User: How can a small helical binder cover a surface of exposed hydrocarbon and aromatic rings while accommodating the charges around it? The target is a nucleotide pyrophosphohydrolase from Gammaproteobacteria.

Target: MESFKALFDIARRKAEYDKNNTWYRGSETYFDALHKELEEVSEEIAKERLCYLEDELGDVLWNYLNILMALEKEQGIDPYSVLNRAVEKYQARVTAIENNGSWAEVKADQKEKLQQEYQGKMNEN

Starting 68-residue binder: SEEERRERLFQRLFRQMQRLLRRYAESTDEDEQFFYAFAISLNGLAMDQAADPGGDLRLAEAILAMFQ

Backbone model:
């Protein structure tokens, strides 16, 4: 069973519901929740209670998915672009290590290219 | 020592990353690709934590365990 696919589908259904909730503030609601869940992960790691740690890590994934759904609606991010950027970024770093290169050097180059991309978009508008 | 722990953790995360990247490349299902891309993103964060002397090793260990 695809647990990630199930969570993804549930998050999409909930996103439609959240439009009508009075406590819902868009992505801010889930960003606040994610911040708290990361603190709880750190606490459970220290306690070494495996089932509680797995539970908190599931909450991290859940909040991440809800942030993506909300930001797509609020700012027009493309969830697939977010993920494709991550895959491209870390593939290049892993490939560098495999070829006796440097994770850190590729990371620095990638930061420079991202800044250039941003400046190019600012100049277009 | 903490340095030895960091080195072992980074190497385990690196091998996990190689596996995740391979599974991503082999996947033809869009939702699987989404999952592997998410896992790759978190695993990369964990590798940064392990590589950085001030990084959070416990967070990196949790992420390693999550995608075994």
């Amino acid at each position: 069973m695809e647990s990630f696919k199930a969570l993804f589908d549930i998050a999409r259904r909930k996103a439609e519901y959240d439009k009508n909730n009075t406590w819902y503030r868009g992505s801010e609601t889930y960003f606040d929740a994610l911040h708290k869940e990361l603190e709880e992960v750190s606490e459970e790691i220290a306690k070494e209670r495996l089932c509680y740690l797995e539970d908190e890590l599931g909450d991290v994934l859940w909040n991440y998915l809800n942030i993506l759904m909300a930001l797509e609606k609020e700012q027009g991010i493309d969830p697939y672009s977010v993920l494709n950027r991550a895959v491209e970024k870390y593939q290049a770093r892993v490939t560098a290590i495999e070829n006796n290169g440097s994770w850190a050097e590729v990371k620095a180059d990638q930061k420079e290219k991202l800044q250039q991309e941003y400046q190019g978009k600012m100049n277009e508008n | 020592s903490e340095e030895e722990r960091r080195e072992r953790l980074f190497q385990r995360l690196f091998r996990q990353m190689q596996r995740l990247l391979r599974r991503y490349a082999e996947s033809t299902d869009e939702d699987e690709q989404f999952f592997y891309a998410f896992a790759i993103s978190l695993n990369g964060l964990a590798m940064d934590q392990a590589a950085d002397p001030g990084g959070d090793l416990r967070l990196a260990e949790a992420i390693l365990a999550m995608f075994q």

Model: It needs nonpolar side chains that fit, and partners for any polar groups it buries. All structures and binding outcomes here are computed, not measured. Each candidate carries binder substitutions and is compared with the baseline, the best design so far.

User: Is S41Y with R58Y a gain or a loss for binding?

Model: A predicted loss. Ser41 only grazes target Ala86 and Tyr90, whereas Tyr41 packs against target Tyr64 and Ala86. Position 58 stays peripheral. The added packing doesn't explain the decline.

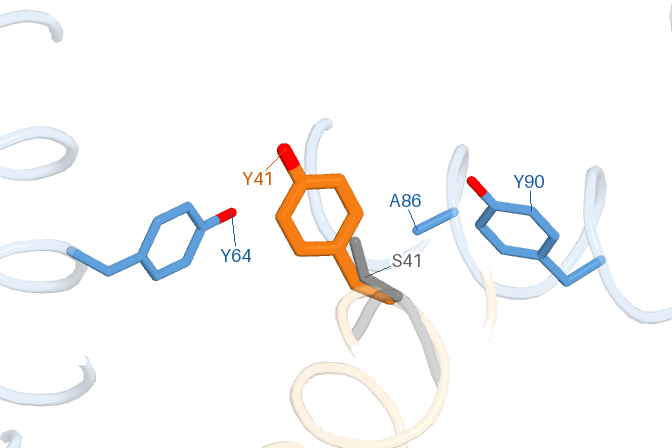
S41Y near target Tyr64, Ala86 and Tyr90, with the old side chain gray, the new orange and target residues blue. These views use one predicted model apiece and draw its polar contacts as dashes; a bond that most other predictions lack is treated as absent in the text.

User: Is the E32R variant a weaker or stronger partner?

Model: Apparently neither, as modelled. Glu32 has no lasting contact and Arg32 just brushes target Met1, probably why reversing the charge matters little.

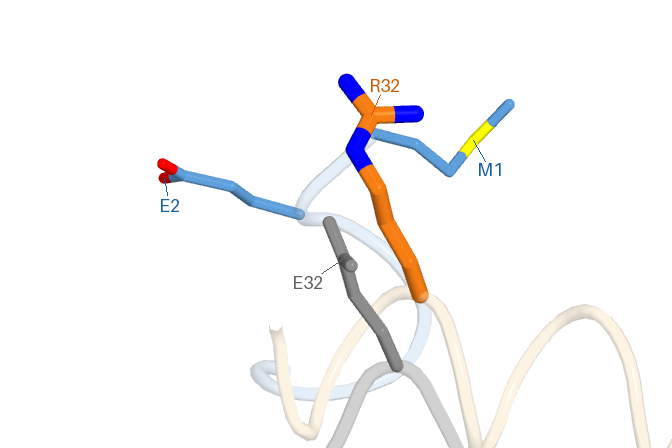
E32R beside target Met1 and Glu2.

User: How does F14L fare?

Model: About equally in the prediction, so Phe14 stays. Leucine on this first helix keeps target Val94 and Ile97 covered but loses Glu98, suggesting that a smaller hydrophobe suffices.

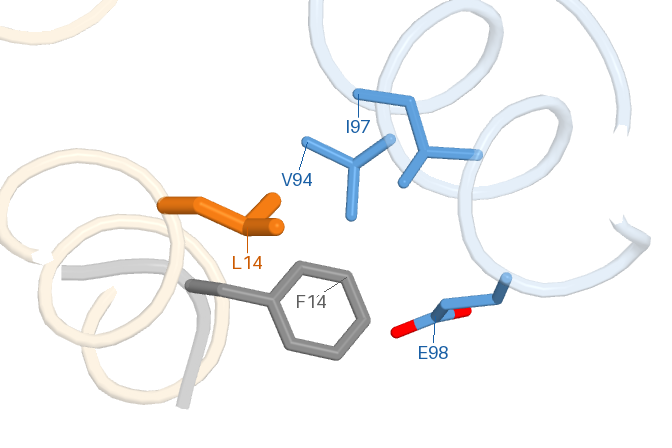
F14L with target Val94, Ile97 and Glu98.

User: Say whether F10L with F14Y raises binding.

Model: It lowers predicted binding. Leu10 loses phenylalanine's contact with target Ile97, and Tyr14 keeps Ile97 but leaves Val94 and Glu98. Thinner coverage may be responsible, although binder Asp31 gains target Phe4.

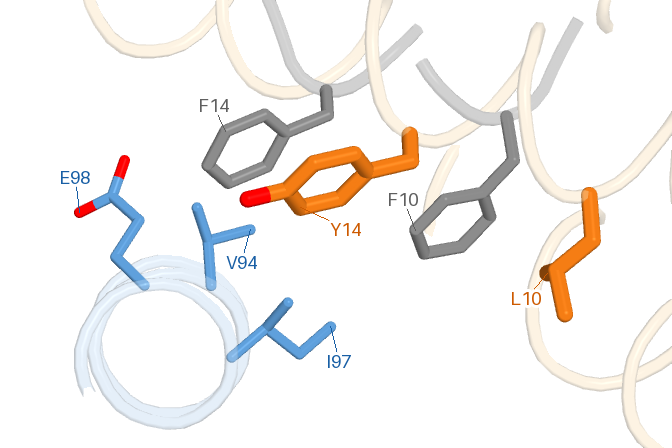
F10L and F14Y with target Val94, Ile97 and Glu98.

User: D48Y with A62Y: good idea or bad?

Model: Bad; predicted binding drops sharply, leaving no reliable pose. Tyrosine cannot reproduce Asp48's salt bridges to target Arg93 and Lys107, and may be too bulky where Ala62 meets target Ile45. Either could be responsible.

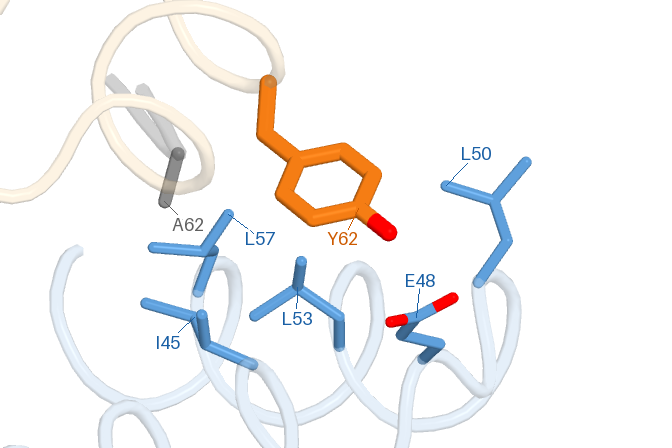
A62Y among target Ile45, Glu48, Leu50, Leu53 and Leu57.

User: Is F14Y with M47I a gain or a loss?

Model: A large predicted loss. Tyr14 retains target Val94 and Ile97, and Ile47, like methionine, touches target Trp103. Position 14 loses target Glu98 and binder Phe10 slips off Ile97, but these modest shifts hardly explain such a fall.

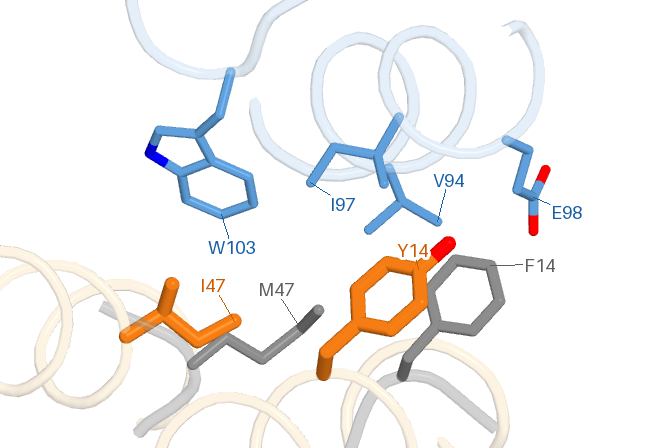
F14Y and M47I with target Val94, Ile97, Glu98 and Trp103.

User: Does M17E with L21V make a weaker or stronger partner?

Model: Weaker, the prediction suggests. Position 17 loses target Tyr90 and keeps Val94, while position 21 loses Val94 and keeps Gln91. A charge and a shorter branch probably cover this largely nonpolar stretch less well.

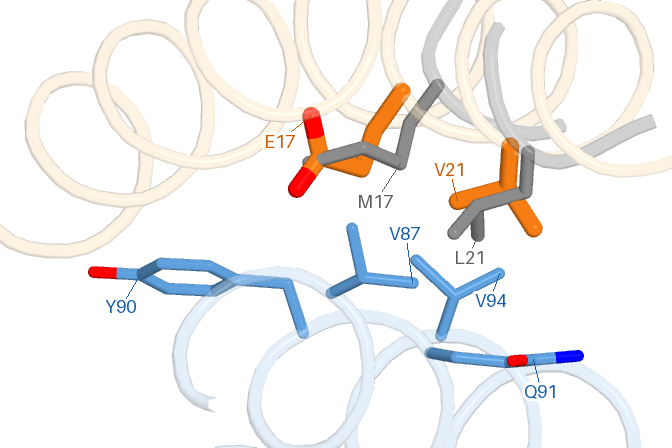
M17E and L21V with target Val87, Tyr90, Gln91 and Val94.

User: How does L45F with A62T fare?

Model: Better by prediction, making it the new baseline. Phe45, like leucine, merely skims target Tyr90. On the third helix, Thr62 packs against target Val41 and Ser42, whereas alanine met Ile45. That small branched side chain may fit better, but the credit cannot be divided.

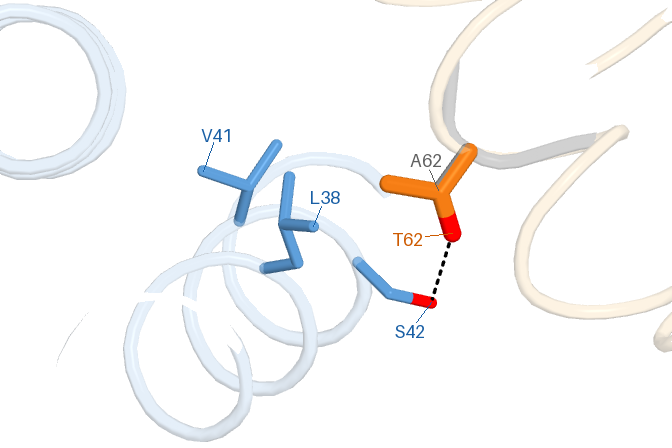
A62T with target Leu38, Val41 and Ser42, the old binder overlaid on the new pose.

User: Say whether F34Y with F35M raises binding.

Model: It does in the model, and both carry forward. On the second helix, Tyr34 keeps target Phe4 and Leu83, exchanging Phe8 and Leu65 for Tyr80. Met35 keeps target Phe4 and trades Met1 for Leu61, perhaps helped by its flexibility. Binder Phe45 also gains a backbone hydrogen bond with target Tyr90.

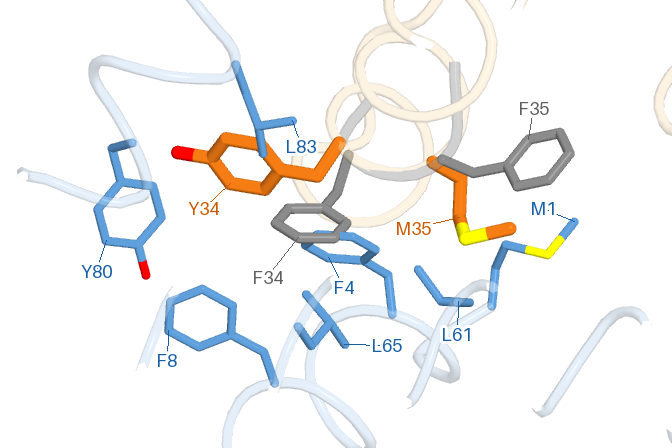
F34Y and F35M amid target Met1, Phe4, Phe8, Leu61, Leu65, Tyr80 and Leu83.

User: D31N with L42R: good idea or bad?

Model: Bad; expected affinity falls steeply. Asp31 hydrogen-bonds to the backbone of target Ser3, Phe4 and Lys5, at a helix start where negative charge is generally welcome. Neutral Asn31 merely packs against Lys5. Arg42 loses leucine's faint touch on target Val60, and binder Tyr34 and Ala37 leave target Leu83.

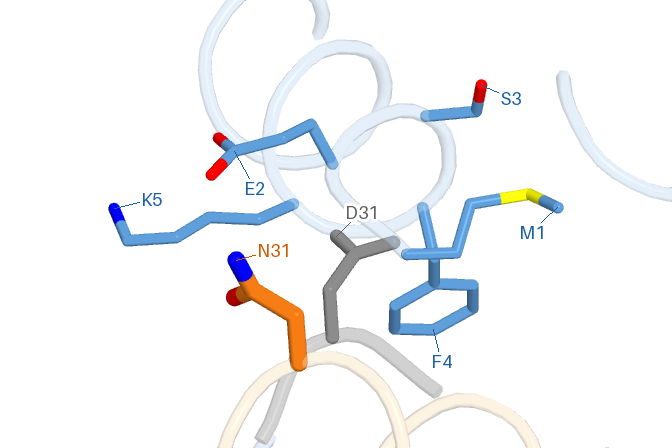
D31N beside target Met1 through Lys5.

User: Is D29F with M66R a gain or a loss?

Model: A large predicted loss, without a trustworthy pose. Asp29, in a loop, scarcely meets target Met1, but Met66 rests on target Leu57 and Val60. Putting a charge on that greasy patch is a plausible, unproven cause.

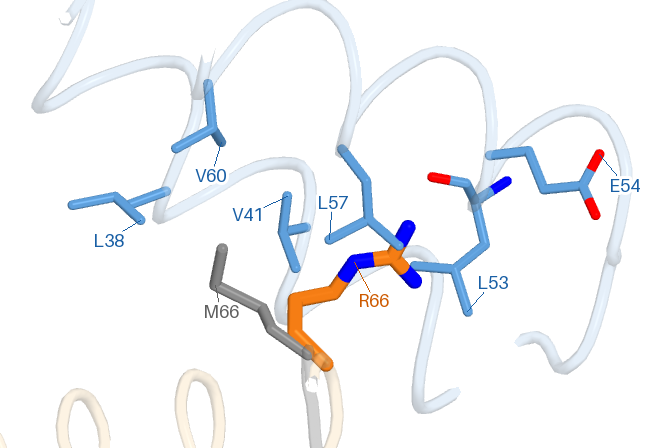
M66R near target Leu38, Val41, Leu57 and Val60, the variant overlaid on the earlier pose.

User: Is the D31E variant weaker or stronger?

Model: Much weaker, as computed. Glutamate keeps the charge but loses the backbone hydrogen bonds, retaining only target Lys5, and binder Ala37 leaves target Leu83. Charge alone seems insufficient; the extra methylene probably misplaces the carboxylate.

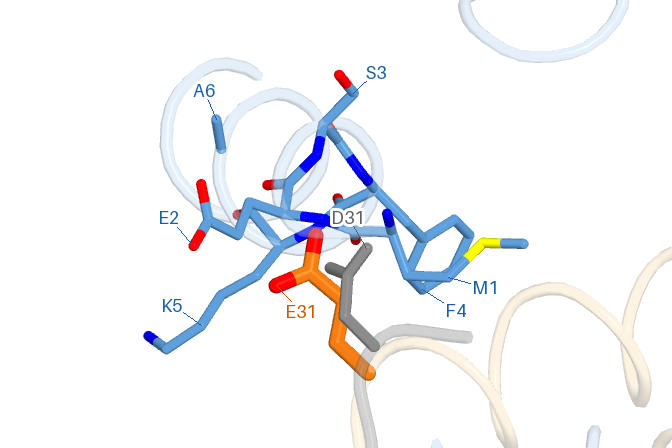
D31E beside target Met1 through Ala6.

User: How does I40Q with F45L fare?

Model: Far worse in the prediction. Ile40 packs against target Val87 and Tyr90, which polar glutamine hardly reaches. Leu45 lacks the backbone hydrogen bond with Tyr90, and binder Leu59 loses target Leu38. Both substitutions may loosen the fit.

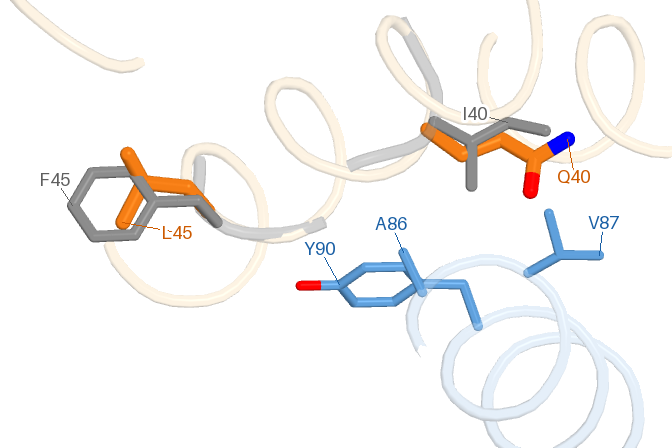
I40Q and F45L with target Ala86, Val87 and Tyr90.

User: Say whether G44E with A65G raises binding.

Model: It greatly lowers predicted binding, and the pose becomes uncertain. Gly44 lies near target Tyr90 and Trp103, possibly leaving no room for glutamate. Gly65 removes the methyl that met target Ile45 and may destabilize its own helix.

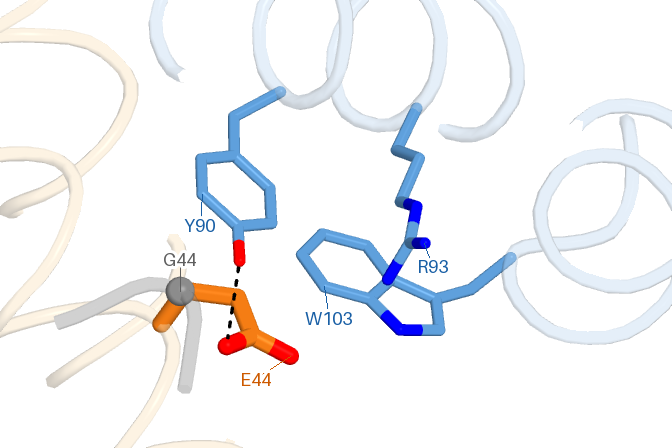
G44E near target Tyr90, Arg93 and Trp103.

User: F38Y: good idea or bad?

Model: Good; predicted affinity rises, and this becomes the baseline. The ring still packs against target Leu61 and Tyr64, while tyrosine adds a hydrogen bond to Leu61's backbone. Giving the new hydroxyl a partner likely explains the gain.

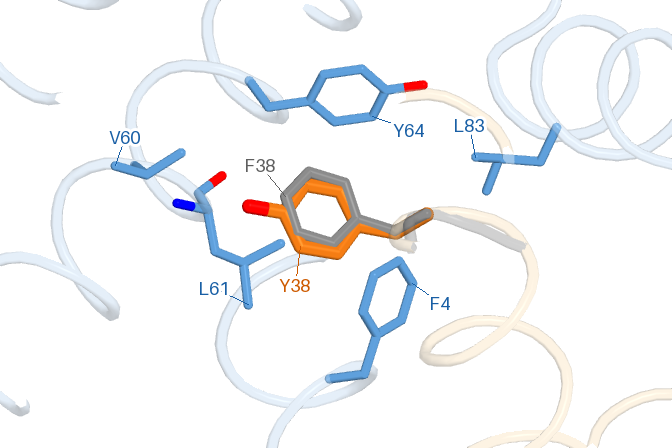
F38Y among target Phe4, Val60, Leu61, Tyr64 and Leu83.

User: Is M35F with Y38F a gain or a loss?

Model: A large predicted loss. Phe35 keeps target Phe4 but loses Leu61, Phe38 forfeits the hydrogen bond, and binder Thr62 leaves target Ser42. New contacts, including Phe38 with target Phe4, apparently don't compensate.

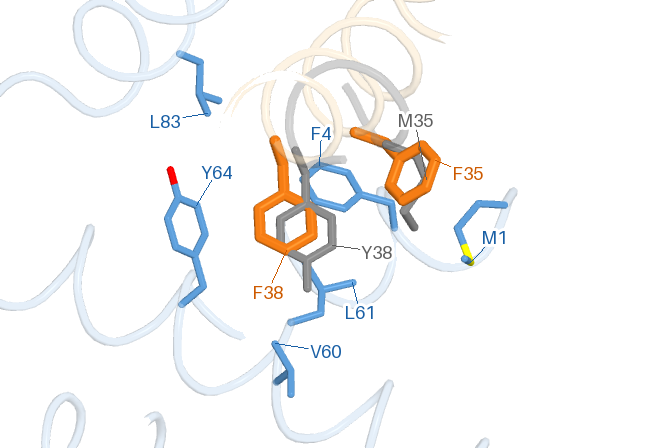
M35F and Y38F with target Met1, Phe4, Val60, Leu61, Tyr64 and Leu83.

User: Which design is best overall, and what does this target want?

Model: The design carrying F34Y, F35M, F38Y, L45F and A62T, which has a confident modelled interface and is predicted to bind far better than the start.

Final binder: SEEERRERLFQRLFRQMQRLLRRYAESTDEDEQYMYAYAISLNGFAMDQAADPGGDLRLAETILAMFQ

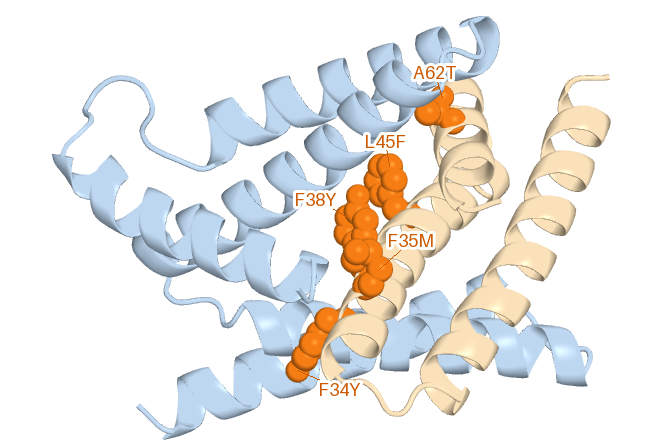
The final complex, target pale blue and binder pale orange, with substituted side chains as orange spheres.

The predictions favor a hydrophobic face with precisely placed polar groups. Binder Tyr34, Met35 and Tyr38 cover target Phe4, Leu61, Tyr64 and Leu83. Nonpolar binder residues at 10, 14, 17, 21 and 40 cover the target helix from Val87 to Ile97, while binder Thr62 meets target Val41 and binder Met66 covers target Leu57 and Val60.

The clearest individual preferences are aspartate at binder position 31 and tyrosine at 38, both bonding to target backbone. Paired substitutions suggest, less firmly, keeping binder Asp48 opposite target Arg93 and Lys107, and Phe45 near target Tyr90. They also argue against bulk at binder positions 44 and 62, glycine at 65, and charged or polar replacements at 17, 40 and 66.